User: An arginine in a loop marks this site on the hydrolase TatD. How does the 70-residue minibinder meet it?
Target: MNFTDMHIHLQDYKANCATDIIENARAAGVGRMVCAATAESDWPAVAALAEKYPHTVVPAFGVHPWYAGETAAGWEHRLHKRLLSAPEALVGESGLDGLRGDQAAQKTVFSVQAALAKELRRPLVIHAVKAVAALSAFLPQMPERFMIHSFNGRTEHLRPILNAGGYVSFSASILKNRDAGEIVRLVPEDRLLIETDGPYQGPEKGREQTPLFLPVLLAQLARWRREDAEKLAAAAEANAKEFIYGK
Starting binder: MSDKEFLKVKTKFKKKVVKKFKKKFKKMSPTSEKQLDNLVDDAIKVKRDNFGSDNFDSDSFDELYDLLMD

The predicted pose of the binder on its target:
């Protein structure tokens, strides 16, 4: 089986070497990792990893909602140029966080990134924490391909996303949601993605999450969906290719 | 599965996973070994949280091995 980690911050590993993370992932059948930037300051590190591991590391460039209030003048133009120089790049991590940061700045910065993703026909990677109601106002403005990464909300929040044609990814965070089975079953098979959000979401404090966890996560999602794990893995991989490449 | 039997099967599973990774790597770093050790513990925790310790058996380890090693 082949897996794609749809959302990982390879540049943020401290206890593990990013090279070991990538090479171990490939050996375990995780042949592709979408590496998401969080702010302009880490765009060069993400680009360097993607250049070192072409086709294995797919970059995403953007501004995470936590940093939306900290953008420097001209960041929009510099993002545009970066995306033009990396035709394989996604836009992200972007989005809204109702618990943290400057929510007004988040809406402005998110709107710029969604418009750019739509203009350039790039997939958009979205952080949404306690923010699905606010996100609903942006659904008509989404590019053709967008994903809510690491969904861990409620079913009523999930439905508007799916109705708009959005992809939804799951990470280890869904394993502790009491409604996980219902949530995971609600996502159509052709809209389901998987990720780690590594190095974050490790099972122990101070222990970094890695792409090696993806088969374990996938097996549990398949159990909740009451379907064959190999079939679900193939579907998730096909969805990842469609999301990233449009095919 | 008893605690004693569980530890024996876990140890055997970890050795099997490490051996397979050594064939795919020219060199295995201490960080890579720690990642595999953590993976075994995490996989067991996920299945035990959902099925109870008595339901974790050799077929559970075989399923996990196949998912990891293709």
């Amino acid at each position: 089986m082949n897996f794609t980690d749809m959302h990982i911050h390879l540049q943020d590993y401290k206890a593990n070497c990013a090279t070991d993370i990538i090479e171990n992932a490939r050996a375990a059948g995780v042949g592709r990792m979408v590496c998401a930037a969080t702010a302009e300051s880490d765009w060069p590190a993400v680009a360097a990893l993607a250049e070192k591991y072409p086709h294995t590391v797919v970059p995403a460039f953007g501004v995470h909602p936590w940093y939306a209030g900290e953008t420097a003048a001209g960041w929009e133009h510099r993002l545009h140029k970066r995306l033009l120089s990396a035709p394989e790049a996604l836009v992200g991590e972007s989005g809204l966080d109702g618990l943290r940061g400057d929510q007004a700045a988040q809406k402005t910065v998110f709107s710029v990134q969604a418009a750019l993703a739509k203009e350039l026909r790039r997939p958009l990677v979205i952080h949404a924490v306690k923010a699905v109601a606010a996100l609903s106002a942006f659904l008509p403005q989404m590019p053709e391909r967008f994903m809510i990464h690491s969904f861990n909300g409620r079913t009523e929040h999930l439905r508007p996303i799916l109705n708009a044609g959005g992809y939804v990814s799951f990470s280890a965070s869904i394993l502790k949601n009491r409604d996980a089975g219902e949530i995971v079953r609600l996502v159509p098979e052709d809209r389901l993605l998987i990720e780690t959000d590594g190095p974050y979401q490790g099972p122990e404090k101070g222990r970094e999450q890695t792409p090696l966890f993806l088969p374990v996560l996938l097996a549990q999602l398949a159990r909740w969906r009451r379907e064959d794990a190999e079939k679900l893995a193939a579907a998730a991989e096909a969805n990842a290719k469609e999301f990233i490449y449009g095919k | 599965m008893s605690d004693k039997e569980f530890l024996k099967v876990k140890t055997k599973f970890k050795k099997k996973v490490v051996k397979k990774f050594k064939k795919k790597f020219k060199k295995m770093s201490p960080t890579s070994e720690k990642q595999l050790d953590n993976l075994v513990d995490d996989a067991i925790k996920v299945k035990r949280d959902n099925f109870g310790s008595d339901n974790f058996d050799s077929d559970s380890f075989d399923e996990l091995y196949d998912l990891l090693m293709d």

Advisor: Target R207 forms a salt bridge with binder D42. The same binder helix, helix 2, runs from the target's polar N16 and N24 across nonpolar L212, F213 and V216. All structures and binding effects here are computed, not measured.

User: The first trial is F21Y, in binder helix 1. Would it lose grip?

Advisor: No, its predicted grip tightens. Both rings rest against target A28, so the contacts leave the added hydroxyl's benefit unexplained. This becomes the reference, the best design so far.

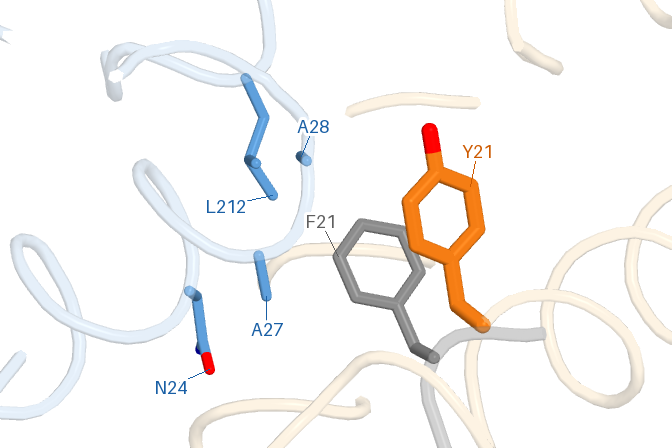
F21Y near target A27 and A28, with the old side chain gray, the new one orange and target residues blue. These views use one predicted model apiece and draw its polar contacts as dashes; the text goes by what most predictions agree on, which may be fewer bonds.

User: Do L36T in helix 2 and L67M in helix 3 together raise, lower or preserve binding?

Advisor: They lower predicted binding sharply, leaving no reliable pose. L36 grazed target L212, while L67 lay against P215 and A219. Either substitution could be responsible, and neither stays.

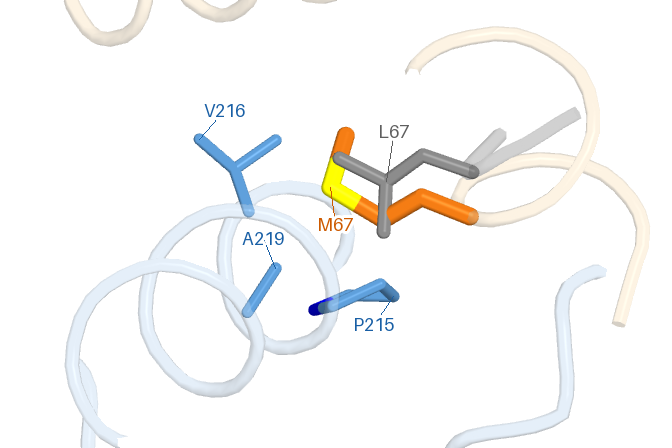
L67M beside target P215, V216 and A219.

User: What is your verdict on Q35S with A43S, both in helix 2?

Advisor: A major hindrance in the prediction, with no credible placement. Q35 hydrogen-bonded to target N16 and N24, and A43 touched V216. Serine may be too short for one job or too polar for the other. Both are dropped.

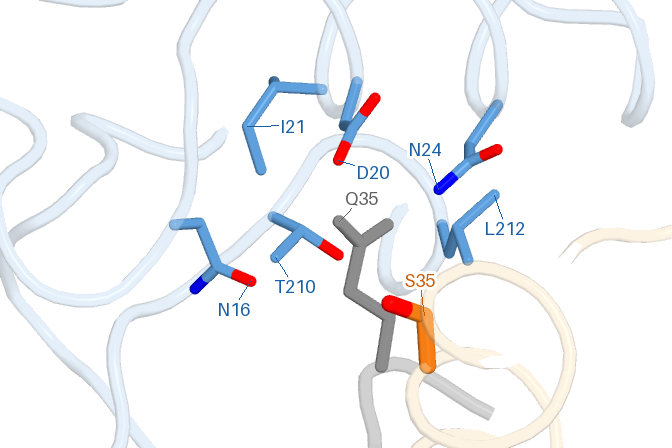
Q35S near target N16, N24 and T210.

User: Does K47F, further along helix 2, hold on as well as before?

Advisor: Yes, and it is predicted to hold better. The lysine had no consistent partner, whereas the ring meets target V216 and A219, plausibly covering nonpolar surface. Although binder Q35 loses its bond to N16, this becomes the reference.

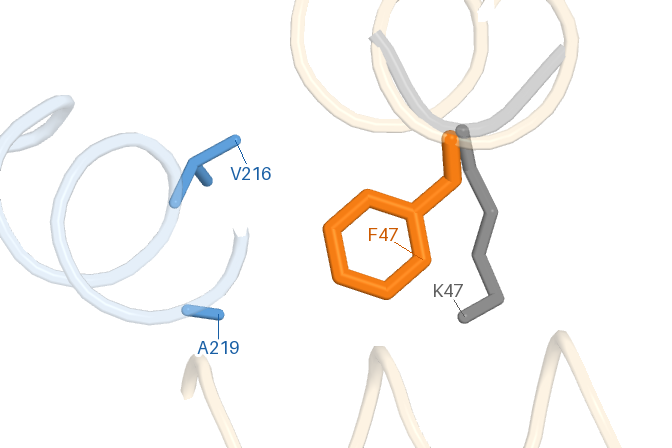
K47F beside target V216 and A219.

User: Would L68I in helix 3 loosen the grip?

Advisor: Yes, the modelled grip loosens. Isoleucine sits against target V216, which leucine only brushed, so closer contact does not explain the result. L68 stays.

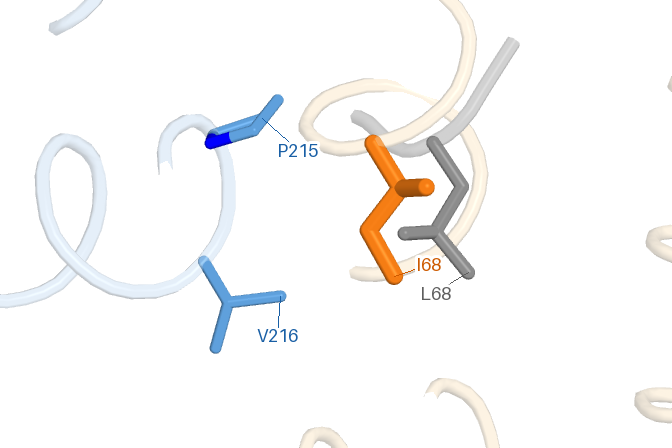
L68I beside target P215 and V216.

User: Does L39H, midway along helix 2, raise, lower or preserve binding?

Advisor: It lowers predicted binding. Leucine touched target L212 and F213. Histidine keeps L212 and hydrogen-bonds to its backbone, but loses F213. A polar ring probably suits this greasy patch less well, so L39 stays.

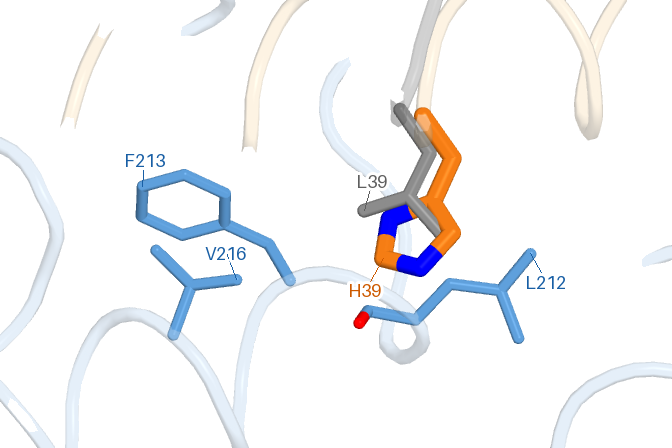
L39H among target L212, F213 and V216.

User: Is E63N in helix 3 a help, a hindrance or neither?

Advisor: A predicted hindrance. Glutamate just reached target R223, while the shorter, neutral asparagine finds no regular partner. Lost charge attraction may be the cause. E63 stays.

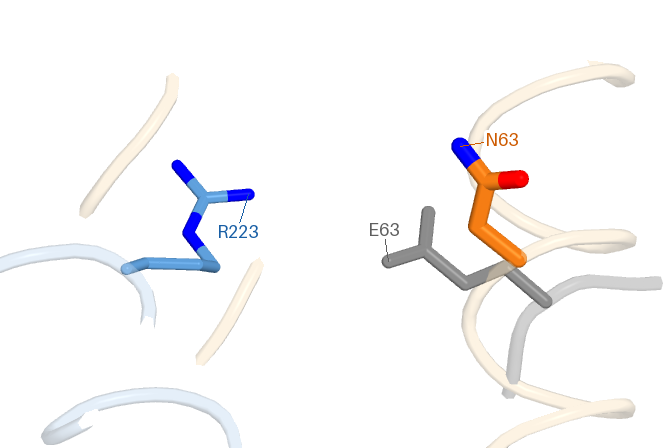
E63N near target R223.

User: Does the L67I variant hold on as well as the reference?

Advisor: Yes, and the prediction is better still. Isoleucine keeps target P215 and A219, and binder D70 gains a backbone hydrogen bond with target M1. The different branching may settle the binder's tail. I67 is carried forward.

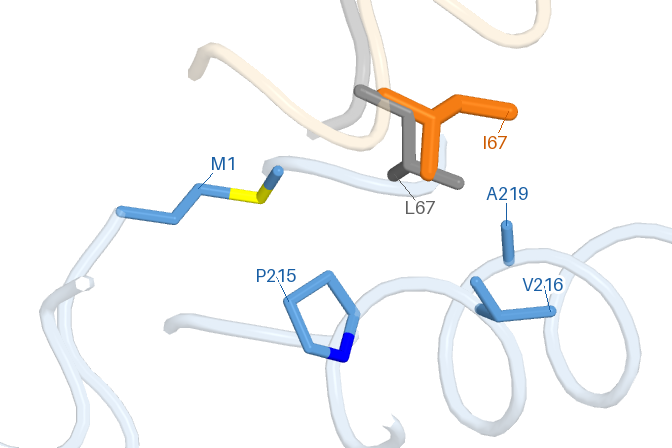
L67I near target M1, P215 and A219.

User: Would S29T, in the loop before helix 2, cost any grip?

Advisor: No, the computed grip is about the same. Serine hydrogen-bonded to target D20, which threonine only skims, suggesting that this bond matters little. The reference keeps S29.

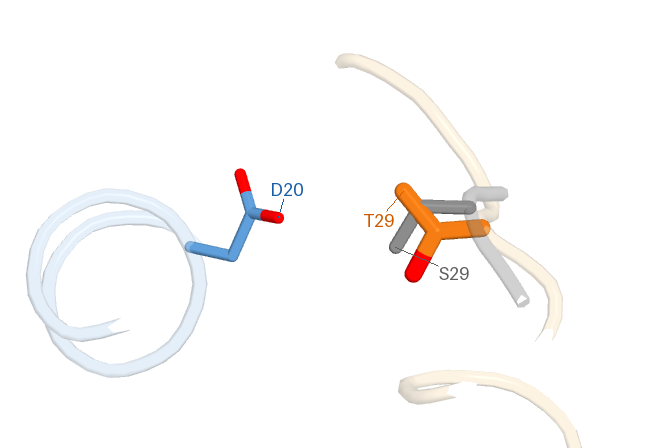
S29T beside target D20.

User: What does S32Q, early in helix 2, do to binding?

Advisor: It greatly lowers predicted binding. Glutamine retains serine's hydrogen bond to target N24 and adds packing against D20 and N24, while binder Q35 also bonds to N24. These contacts offer no clear reason for the drop. The reference is unchanged.

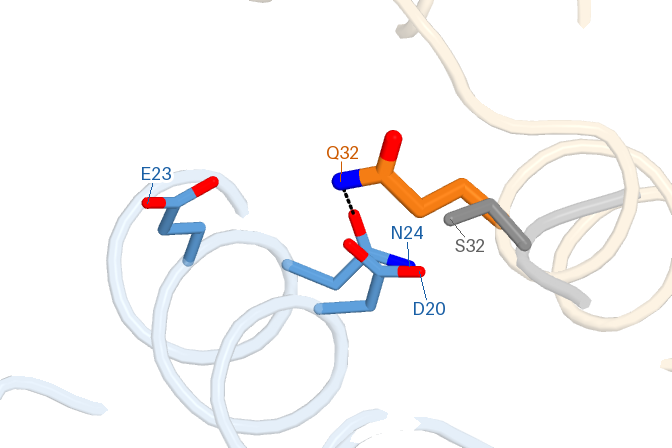
S32Q beside target D20 and N24.

User: And your verdict on S32Q together with Q35M?

Advisor: A help, by prediction. Q32 again meets target D20 and N24. Q35 lay against T210, whereas methionine reaches Y13 and I21, perhaps fitting them through its flexible, nonpolar chain. Since S32Q alone fares badly, Q35M makes the difference in this pairing, though it is not tested by itself. Both enter the reference.

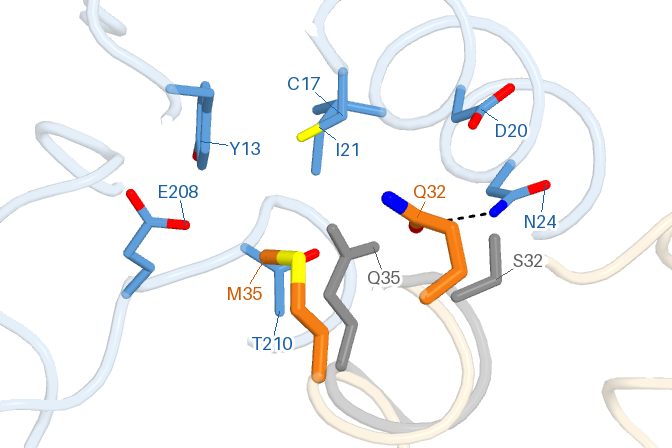
Q35M and S32Q near target Y13, D20, I21 and N24.

User: With K45H and F51Q in helix 2, does the binder hold on as well?

Advisor: No, its predicted hold is far weaker. K45 touched target E204, and histidine loses that contact. Q51 still meets R223, but without a ring to lay against the arginine. Either loss could matter, and both substitutions are discarded.

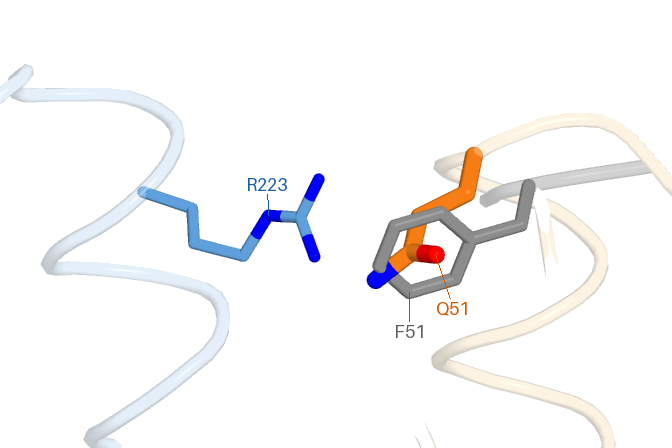
F51Q beside target R223.

User: Would F25I, in the loop after helix 1, weaken the grip?

Advisor: Yes, greatly, in the model. Phenylalanine spanned target N24, A27 and L212, but isoleucine reaches only A27. Binder L39 also loses T210 and F213, so the broad ring may brace neighboring contacts. F25 stays.

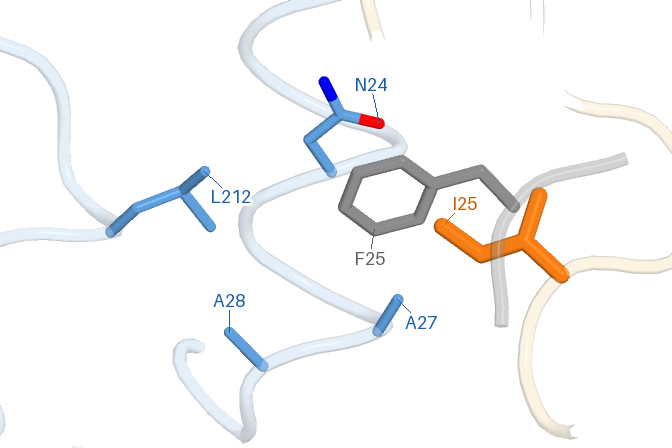
F25I near target N24, A27 and L212.

User: Does M35V raise, lower or preserve binding?

Advisor: It lowers computed binding steeply. Methionine reached target Y13 and I21, while valine merely grazes N16, T210 and L212. Nonpolar character apparently needs length here. M35 stays.

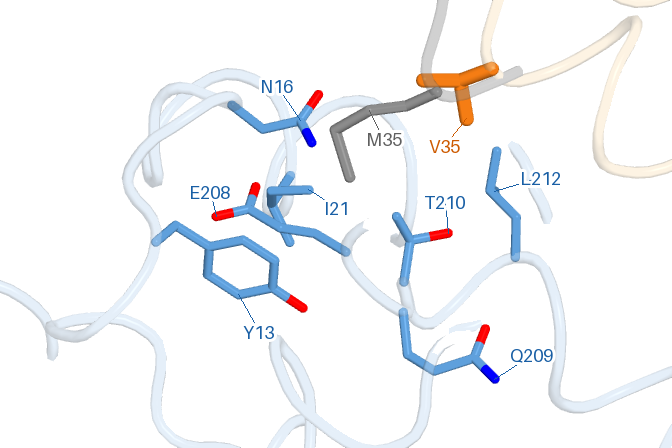
M35V among target Y13, N16, I21 and T210.

User: Are M35R and A43F together a help or a hindrance?

Advisor: A severe predicted hindrance, with no trustworthy pose. Arginine could bury a charge where methionine met target Y13 and I21, or phenylalanine could crowd V216 where alanine fitted. The trial cannot separate them, and neither is kept.

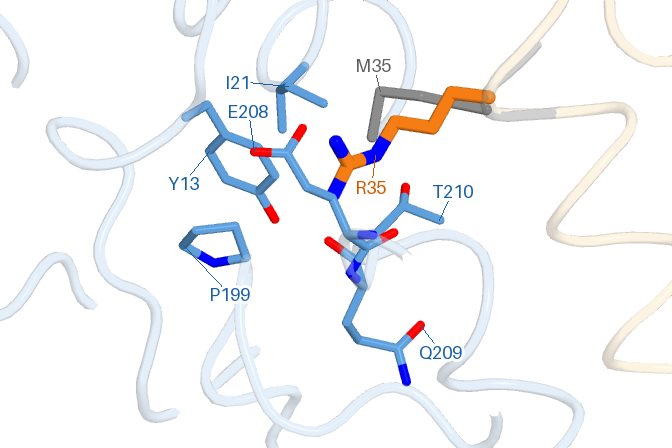
M35R laid onto the earlier design's pose, near target Y13 and I21.

User: With T31S in helix 2 and D66K in helix 3, does it hold on as well?

Advisor: Yes, and it is expected to hold better. T31 had no stable contact, but serine hydrogen-bonds to target N16 and the backbone of A15. Binder Q32's backbone also bonds to N16, while E63 loses a salt bridge with R223. Position 66 has no lasting contact in either form. The new bonds suggest a role for serine, but the substitutions are not tested apart. Both are kept.

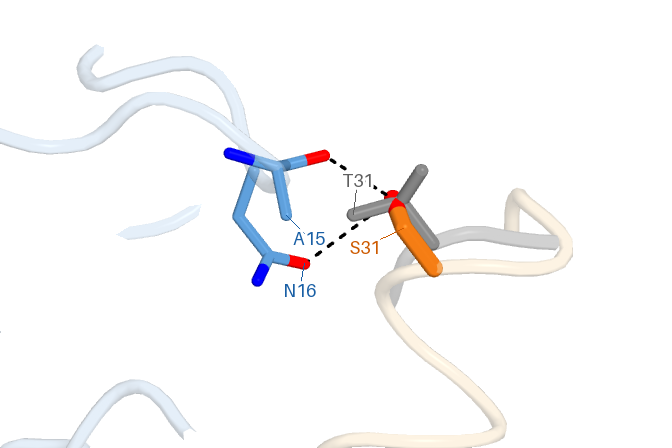
T31S beside target A15 and N16.

User: Which design is best overall?

Advisor: That last variant, carrying F21Y, T31S, S32Q, Q35M, K47F, D66K and L67I. Its predicted binding is far better than the starting binder's, and its interface is modelled with confidence.
Final binder: MSDKEFLKVKTKFKKKVVKKYKKKFKKMSPSQEKMLDNLVDDAIKVFRDNFGSDNFDSDSFDELYKILMD

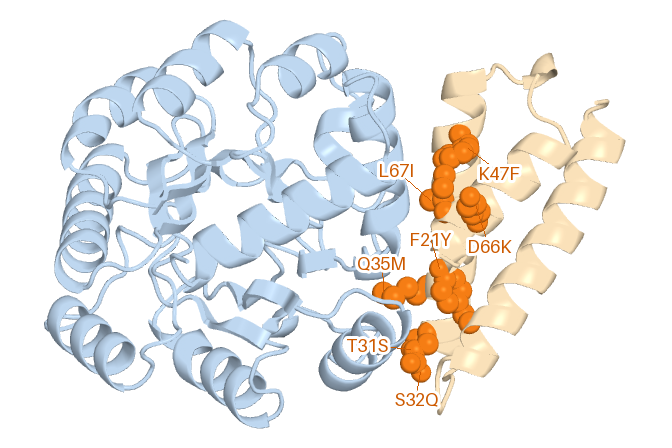
The whole final complex, with the target pale blue, the binder pale orange and side chains that differ from the start as orange spheres.

User: What does this target want from a binder?

Advisor: The predictions favor a nonpolar core with polar edges. Binder L39, A43 and V46 cover the target's L212, F213 and V216, with I67 against P215 and A219. They favor a broad ring at binder position 25 and a long, uncharged chain at 35, where methionine reaches target I21 and supports Q32. Y21 and F47 also help in their trials, though neither has a steady contact in the final model.

At the edges, binder S31 bonds to target A15 and N16, D42 pairs with R207, and N50 bonds to Q220. The last two binder residues are never varied, so their importance is inferred.

The predictions disfavor histidine at binder position 39, isoleucine at 25 or 68, valine at 35, asparagine at 63, and Q32 alongside Q35. Extra contacts alone do not ensure better predicted binding, so each side chain is best judged with its neighbors.